# Shaping a minibinder interface for a PC4 domain protein

The target was a transcriptional coactivator p15 (PC4) C-terminal domain-containing protein from Burkholderiaceae.

Target sequence: MTQASAQSVDDEIDRAGTMIGEIQKNSRERLRITVGQYKGHEYIGIRIWFVGEDGQYRPSRSGVTLKPTLLPQLMQALDRAARAIDPHGAN

Starting minibinder: SERIKRAMRPFAEILEDPNASEEEREEAALALAVLLTLNSDGEGGMADIVIEDDPESIREAAREALRIYKASQ

Backbone model:
């Protein structure tokens, strides 16, 4: 069953696509990675989801929605970011 | 979150550097947008950054990411 009710309004929120990965960021937030289509265009979503009082996760405004053609550039940039985050100074 | 904040700085510096190449700016925009997302609280966080693959959209995303970064300093 979908995370959101099958109500029509939730279809617009669920346009974030199919979840392909999720990381628990803290007790109330998850980073969710999705792949899907919106109005005929394929997108990758990277977005914070937060849990409400009812225990259900909902998408937040905090996120990036990008065309898949940008993935090679993003992978290179994230490799650089990972090196900047690494406190070990590994070369 | 402290580590993520430190990782943002080189990308923000690229976006402010008039000598940076367009490719460097594009990569910096993408990285900064993702790092801002990782560092955000979700509720009351940043606005969604939509990045199409045309140069104008990437430049707009860069400006928005830099604005959010500076507001958080």
């Amino acid at each position: 069953m979908t995370q959101a009710s099958a109500q029509s309004v939730d279809d617009e929120i669920d346009r974030a696509g199919t979840m392909i990965g999720e990381i628990q960021k803290n007790s109330r937030e998850r980073l969710r990675i999705t792949v899907g289509q919106y109005k005929g265009h394929e997108y990758i979503g990277i977005r914070i989801w937060f849990v409400g009082e009812d225990g259900q996760y909902r998408p937040s405004r905090s996120g990036v929605t990008l065309k898949p053609t940008l993935l090679p550039q993003l992978m290179q940039a994230l490799d650089r970011a990972a090196r900047a985050i690494d406190p070990h100074g590994a070369n | 979150s402290e580590r993520i904040k430190r990782a943002m700085r080189p990308f923000a510096e690229i976006l402010e550097d008039p000598n940076a190449s367009e490719e460097e700016r594009e990569e910096a925009a993408l990285a900064l947008a993702v790092l801002l997302t990782l560092n955000s609280d979700g509720e009351g966080g940043m606005a969604d950054i939509v990045i199409e693959d045309d140069p104008e959209s990437i430049r707009e995303a860069a400006r928005e990411a830099l604005r959010i970064y500076k507001a958080s300093q």

Every structure and binding outcome here was predicted by computation; nothing was measured.

## The helical face and the strand

Trial 1 made the replacements A31I, L35I and D41Q in the starting design, the first parent. In the binder's second helix, Ala31 and Leu35 rested on target Ala77 and Ala81, while loop residue Asp41 lay near the like-charged target Glu29. The variant's predicted grip loosened sharply. No reliable bound arrangement emerged; branched isoleucines may have fitted poorly against the target helix.

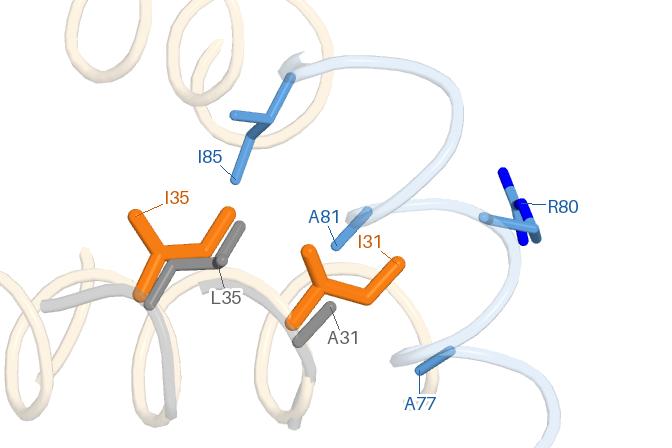
A31I and L35I near target Ala77 and Ala81, with old side chains gray, new ones orange and target residues blue. Each close-up shows one of several predicted models, with close polar atoms joined by dashes; a bond that most other predictions lack is treated as absent in the text.

Trial 2 combined A31Q, opposite target Ala77, with E43D, in a loop where Glu43 touched target Phe50. The pair left the modelled hold far looser than the parent's. The binder could not be placed with confidence. Both trials had enlarged Ala31, suggesting limited room there, though neither isolated it.

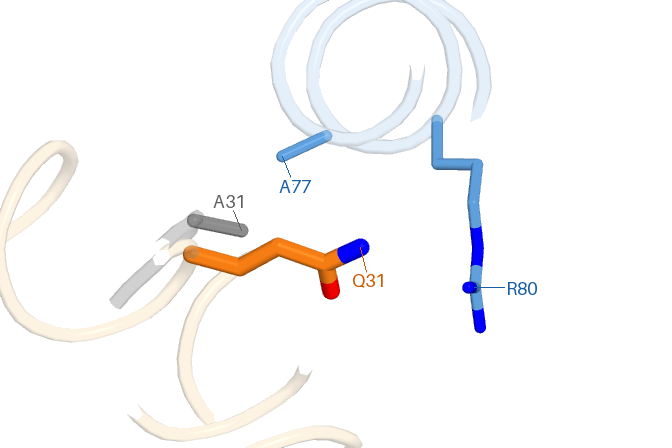
A31Q beside target Ala77 and Arg80.

Trial 3 introduced R3Q, I14V and L35Q. In the binder's first helix, Arg3 lay against target Ile85 and Ile14 grazed target Arg80; Leu35 met target Ala81. Checked in silico, this looked like a downgrade. Gln3 kept its contact, but Gln35 shifted to target Leu78, and binder Ala31 and Val34 lost packing. A polar amide probably suited this nonpolar patch poorly.

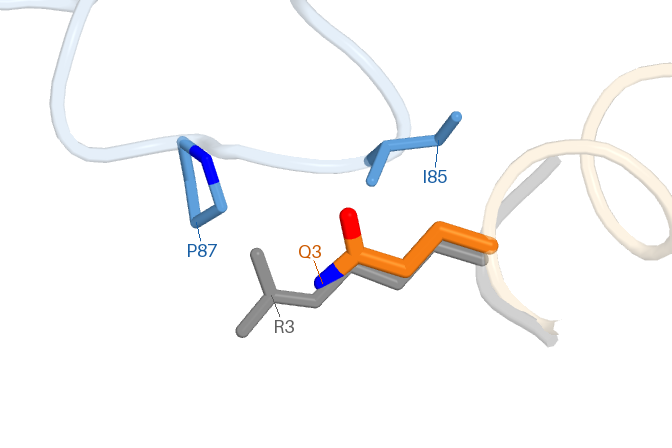
R3Q beside target Ile85 and Pro87.

Trial 4 made E27A, G45K and I51L. Binder Glu27 and Gly45 only brushed the target, whereas strand residue Ile51 nestled against target Val64, Leu66 and Leu70. Predicted recognition was poorer than in the parent. Ala27 and Lys45 made little contact. Leu51 kept the backbone hydrogen bonds to target Thr65 and Lys67 but lost the packing, suggesting that isoleucine's shape mattered.

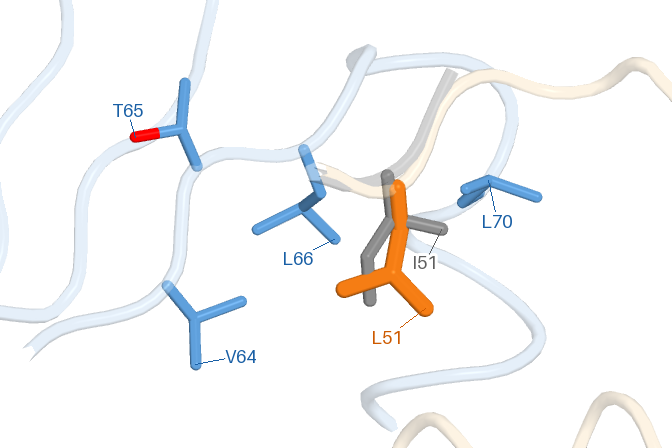
I51L with target Val64, Thr65, Leu66 and Leu70.

Trial 5 joined L35Q, opposite target Ala81, to D48N and D53E. On the binder strand, Asp48 formed a salt bridge with target Arg47 and hydrogen bonds with Arg61 and Thr65; loop residue Asp53 touched target Lys67 and Leu70 and hydrogen-bonded to Thr69. In short, much worse binding was predicted. No dependable complex emerged, but neutralizing Asp48 and lengthening Asp53 may have compounded the loss of leucine.

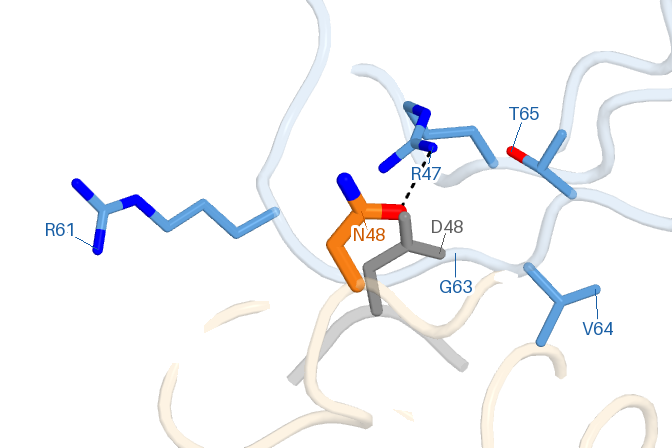
D48N near target Arg47, Arg61 and Thr65.

## The end of the second helix and the loops flanking the strand

Trial 6 made L38D and S40D. Both binder residues formed backbone hydrogen bonds to target Lys25; Leu38 also touched target Leu31, and Ser40 bonded to target Ser62. The computed grip loosened greatly. Asp38 gained a salt bridge to target Lys25, but those earlier bonds and the Leu31 contact disappeared. A charge pair apparently could not repay the lost packing and hydrogen bonding.

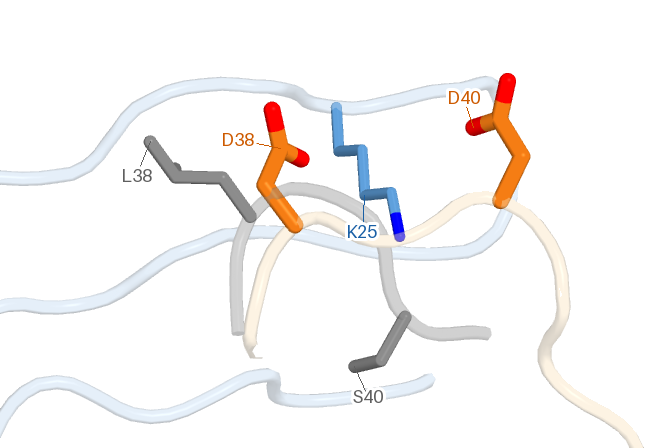
S40D and L38D near target Lys25, with the parent laid onto the new pose.

Trial 7 paired T37V with E52D. Thr37, in the binder's second helix, lay against target Ile48 and Gly63, while loop residue Glu52 touched and hydrogen-bonded to target Tyr43. These replacements left the predicted hold tighter. Val37 additionally reached target Arg47 and Ser62, and Asp52 preserved the tyrosine contacts. Binder Glu26 gained a hydrogen bond to target Gln73, and binder Asp48 a salt bridge to target Arg15. Valine exchanges threonine's hydroxyl for a methyl, plausibly a better neighbor for isoleucine, although neither replacement was tested alone. Both were carried forward in the new parent.

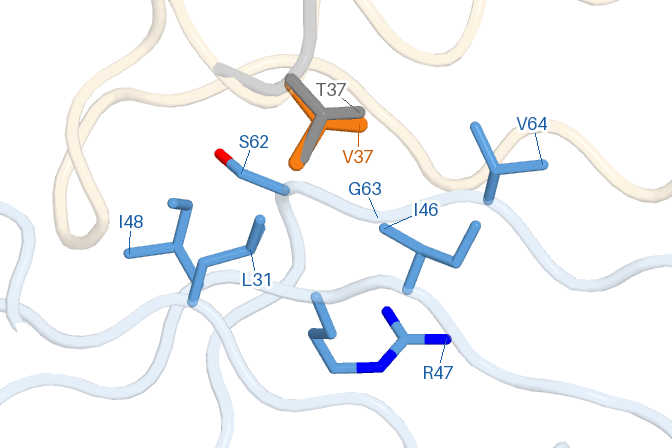
T37V among target Arg47, Ile48, Ser62 and Gly63.

Trial 8 introduced V50S and D53S. Binder Val50 rested on target Ile13 and Tyr38, and binder Asp53 engaged target Lys67, Thr69 and Leu70. In silico, the variant looked like a large downgrade. Ser50 merely skimmed target Thr65, and Ser53 retained only target Lys67. Serine was probably too small and polar to replace valine, and too short to reproduce aspartate's hydrogen bond.

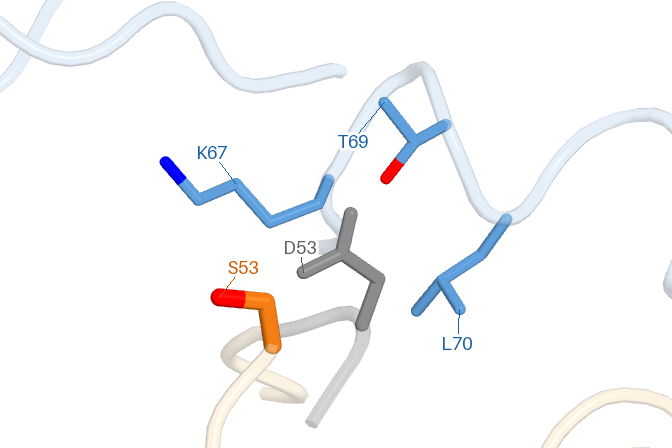
D53S beside target Lys67, Thr69 and Leu70.

Trial 9 made P10Y, A47V and D48R. Pro10, in the binder's first helix, had no stable contact. On the strand, Ala47 grazed target Arg61 and Gly63, and Asp48 formed salt bridges with target Arg15 and Arg47. Predicted recognition improved over the parent. Tyr10 only brushed target Ala84, but Val47 packed against target Ser62 and made backbone hydrogen bonds to it and Gly63. Arg48 switched partners, forming a salt bridge with target Asp10, touching Gln7 and bonding to the Ala6 backbone. Added strand pairing and arginine's reach may both have contributed. This variant became the parent.

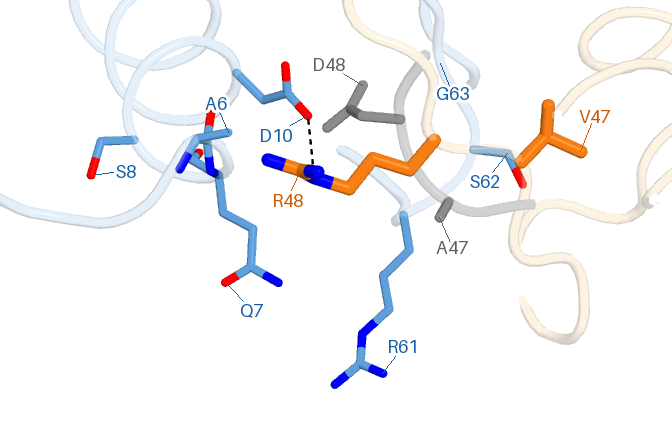
D48R and A47V with target Ala6, Gln7, Asp10, Ser62 and Gly63.

## The second helix and the rim

Trial 10 placed A31R, L35K and L38R along the second helix. Ala31 lay lightly against target Leu74, Ala77 and Leu78, Leu35 met target Leu78, and Leu38 met target Leu31. The short version was a prediction of far worse binding. No trustworthy pose was found, plausibly because long, charged side chains are costly to bury against a nonpolar surface.

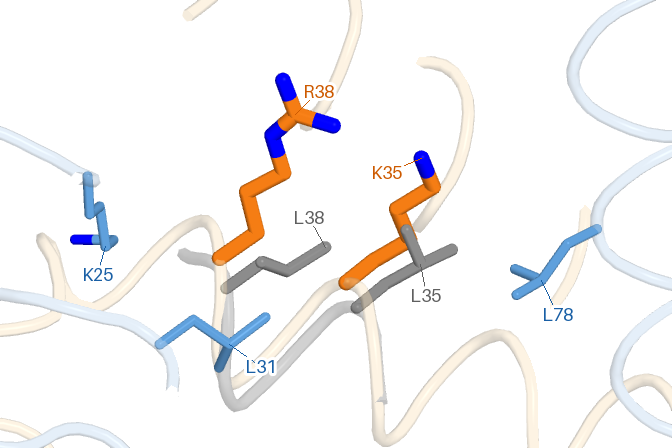
L38R and L35K near target Lys25, Leu31 and Leu78, with the variant laid onto the parent's pose.

Trial 11 made A31L and L38F, again facing the target helix and target Leu31, respectively. The modelled grip loosened. Phe38 reproduced leucine's contacts. Leu31 of the binder pressed against target Ala77 and Leu78, while binder Phe11 and Leu35 lost their contacts with those residues. The larger side chain seemed to displace its neighbors, consistent with every earlier enlargement of Ala31.

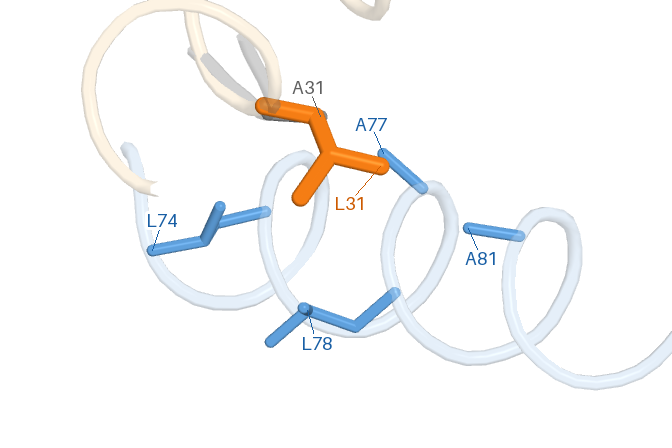
A31L against target Leu74, Ala77, Leu78 and Ala81.

Trial 12 combined R3Q, D41N and R48K. Binder Arg3 touched target Ile85, Asp41 sat near target Glu29, and Arg48 engaged target Ala6, Gln7 and Asp10. The replacements left the predicted hold about as it was. Gln3 kept its packing, Asn41 removed the like-charge pairing, and Lys48 retained only the salt bridge. A positive charge may have been the main requirement at position 48, unless opposing effects cancelled.

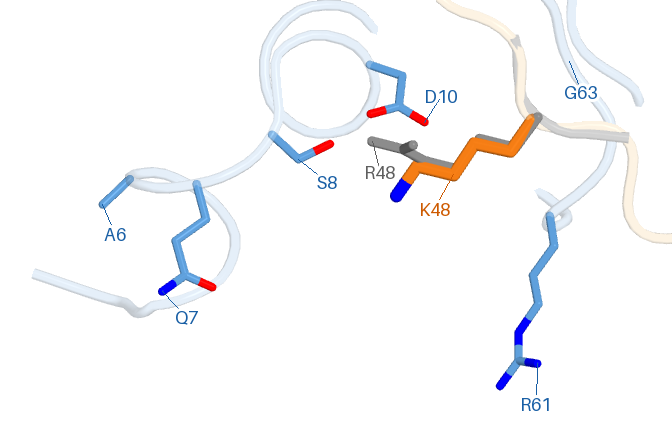
R48K near target Ala6, Gln7 and Asp10.

Trial 13 made R6I and L38W. Arg6, in the binder's first helix, touched target Ile85, and Leu38 engaged target Lys25 and Leu31. Checked computationally, the pair looked like a wash. Ile6 kept its contact. Trp38 preserved the backbone bond and spread across target Ile23, Lys25 and Leu31. The site apparently had room for a large ring, but the extra contact brought no evident benefit.

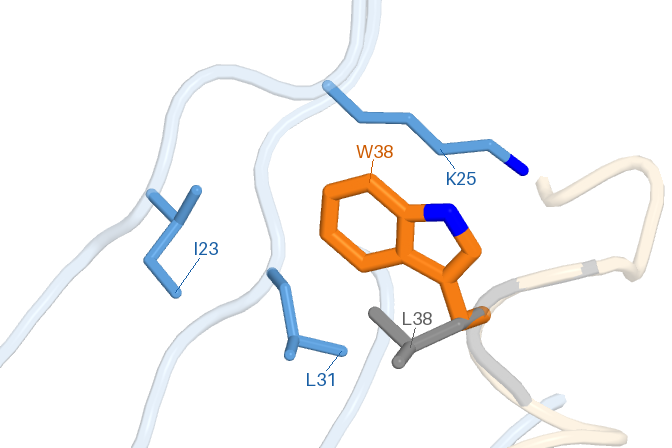
L38W with target Ile23, Lys25 and Leu31.

Trial 14 introduced L30I and I58L. Binder Leu30 lay against target Leu70, Gln73 and Leu74, and Ile58, in the third helix, scarcely reached target Leu70. Predicted recognition was roughly equal to the parent's. Ile30 kept the same partners and Leu58 settled against target Leu70, so exchanging these isomers probably preserved the nonpolar surface.

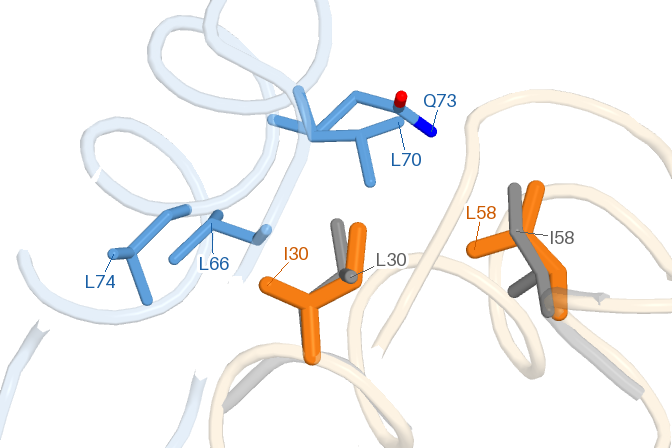
L30I and I58L near target Leu70, Gln73 and Leu74.

Trial 15 made R3E, R6H and E27K. Both binder arginines touched target Ile85; Glu27, in the second helix, met target Ala77 and formed a salt bridge with target Arg80. In brief, little change in binding was expected. Glu3 kept its contact, His6 lost it, and Lys27 hydrogen-bonded to target Gln76 despite lying near the positive Arg80. Tolerance of these charge reversals suggested that the positions contributed little.

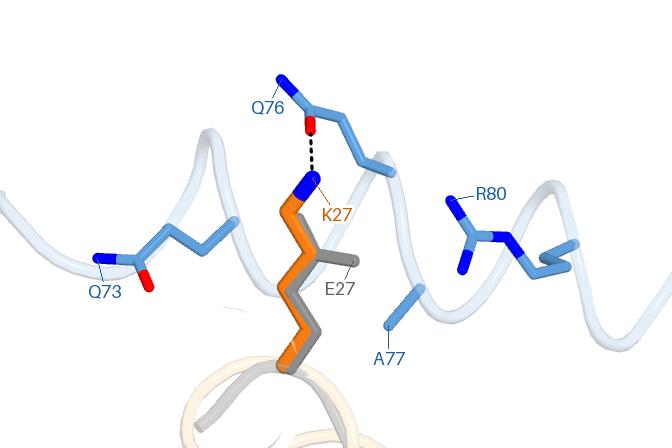
E27K beside target Gln76, Ala77 and Arg80.

## The strand and the helices beside it

Trial 16 combined L38Y, R48W and I51A. Binder Leu38 touched target Leu31, Arg48 paired with target Asp10, and Ile51 covered target Val64, Leu66 and Leu70. The predicted grip loosened markedly. Tyr38 kept leucine's contacts, but Trp48 lost the salt bridge, and Ala51 lost both the nonpolar cluster and its backbone pairing. The strand replacements were therefore the likelier causes.

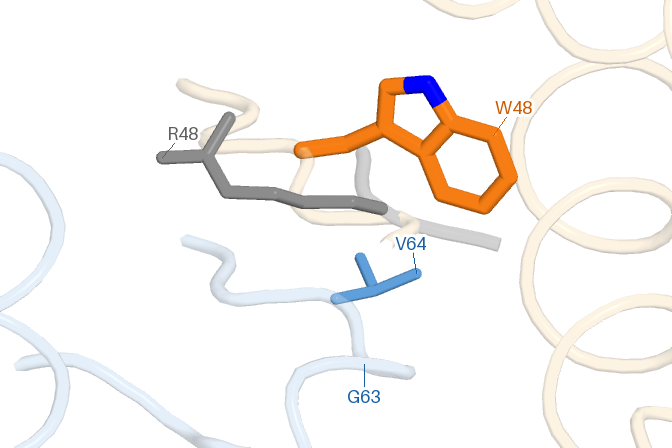
R48W near target Gly63 and Val64, with the parent laid onto the new pose.

Trial 17 made F11I, L30F and D52L. Phe11, in the binder's first helix, spanned target Ala77 and Ala81; Leu30 met target Leu70, Gln73 and Leu74; and Asp52 bonded to target Tyr43. Together the replacements left the computed hold much looser. Ile11 lost target Ala77, Phe30 kept the same partners, and Leu52 touched target Tyr43 and Lys67 without the hydrogen bond. Either loss could have mattered, though the contacts did not fully explain so large a drop.

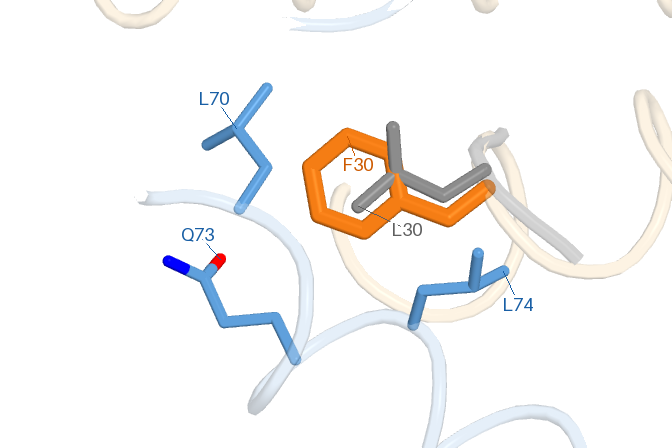
L30F against target Leu70, Gln73 and Leu74.

Trial 18 introduced A7I, R48H and V50Y. Ala7, in the binder's first helix, grazed target Ala81 and Ile85; Arg48 paired with target Asp10, and Val50 touched target Val9. In silico, this looked like a downgrade. Ile7 packed against target Ile85 and Tyr50 against target Val9 and Thr65, while His48 offered target Asp10 only a hydrogen bond. Shorter and mostly neutral, histidine probably could not stand in for arginine or lysine.

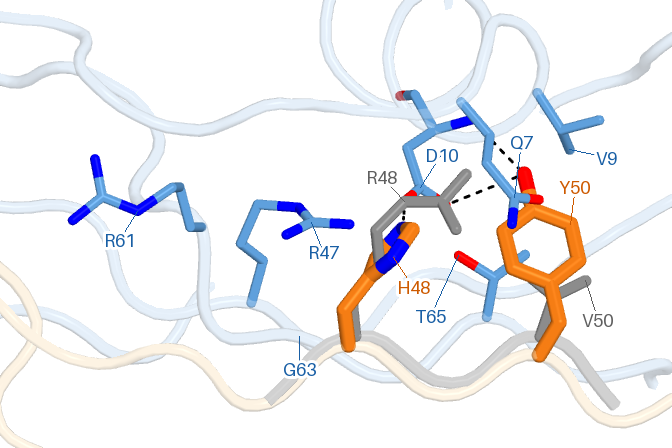
R48H and V50Y near target Val9, Asp10 and Thr65.

## The whole interface

The best design came from trial 9 and carried P10Y, T37V, A47V, D48R and E52D. Its predicted binding was far better than the starting design's, and its interface was modelled with confidence.

Final sequence: SERIKRAMRYFAEILEDPNASEEEREEAALALAVLLVLNSDGEGGMVRIVIDDDPESIREAAREALRIYKASQ

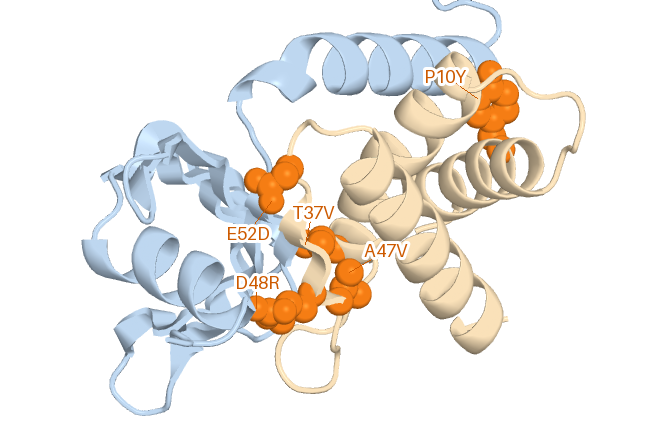
The final complex, with the target pale blue, the binder pale orange and side chains that differ from the start as orange spheres.

Because replacements always came in groups, preferences at single positions remained inferences. The predictions favored a binder strand paired with target Gly63, Thr65 and Lys67, carrying valine at 47 and 50, arginine or lysine at 48 to reach target Asp10, and isoleucine at 51. Just beyond it, they favored aspartates at 52 and 53, hydrogen-bonded to target Tyr43 and Thr69.

On the binder's helices, they favored a closely fitted nonpolar face: phenylalanine at 11, leucine or isoleucine at 30, a small alanine at 31, leucine at 35 and valine at 37. Position 38 accepted leucine or tryptophan, with its backbone bond to target Lys25 intact, and positions 3, 6 and 27 tolerated varied chemistry. The predictions disfavored enlarging Ala31, putting polar or charged groups at 35 or charges at 38, trimming the side chains at 50, 51 and 53, and giving up the salt bridge at 48.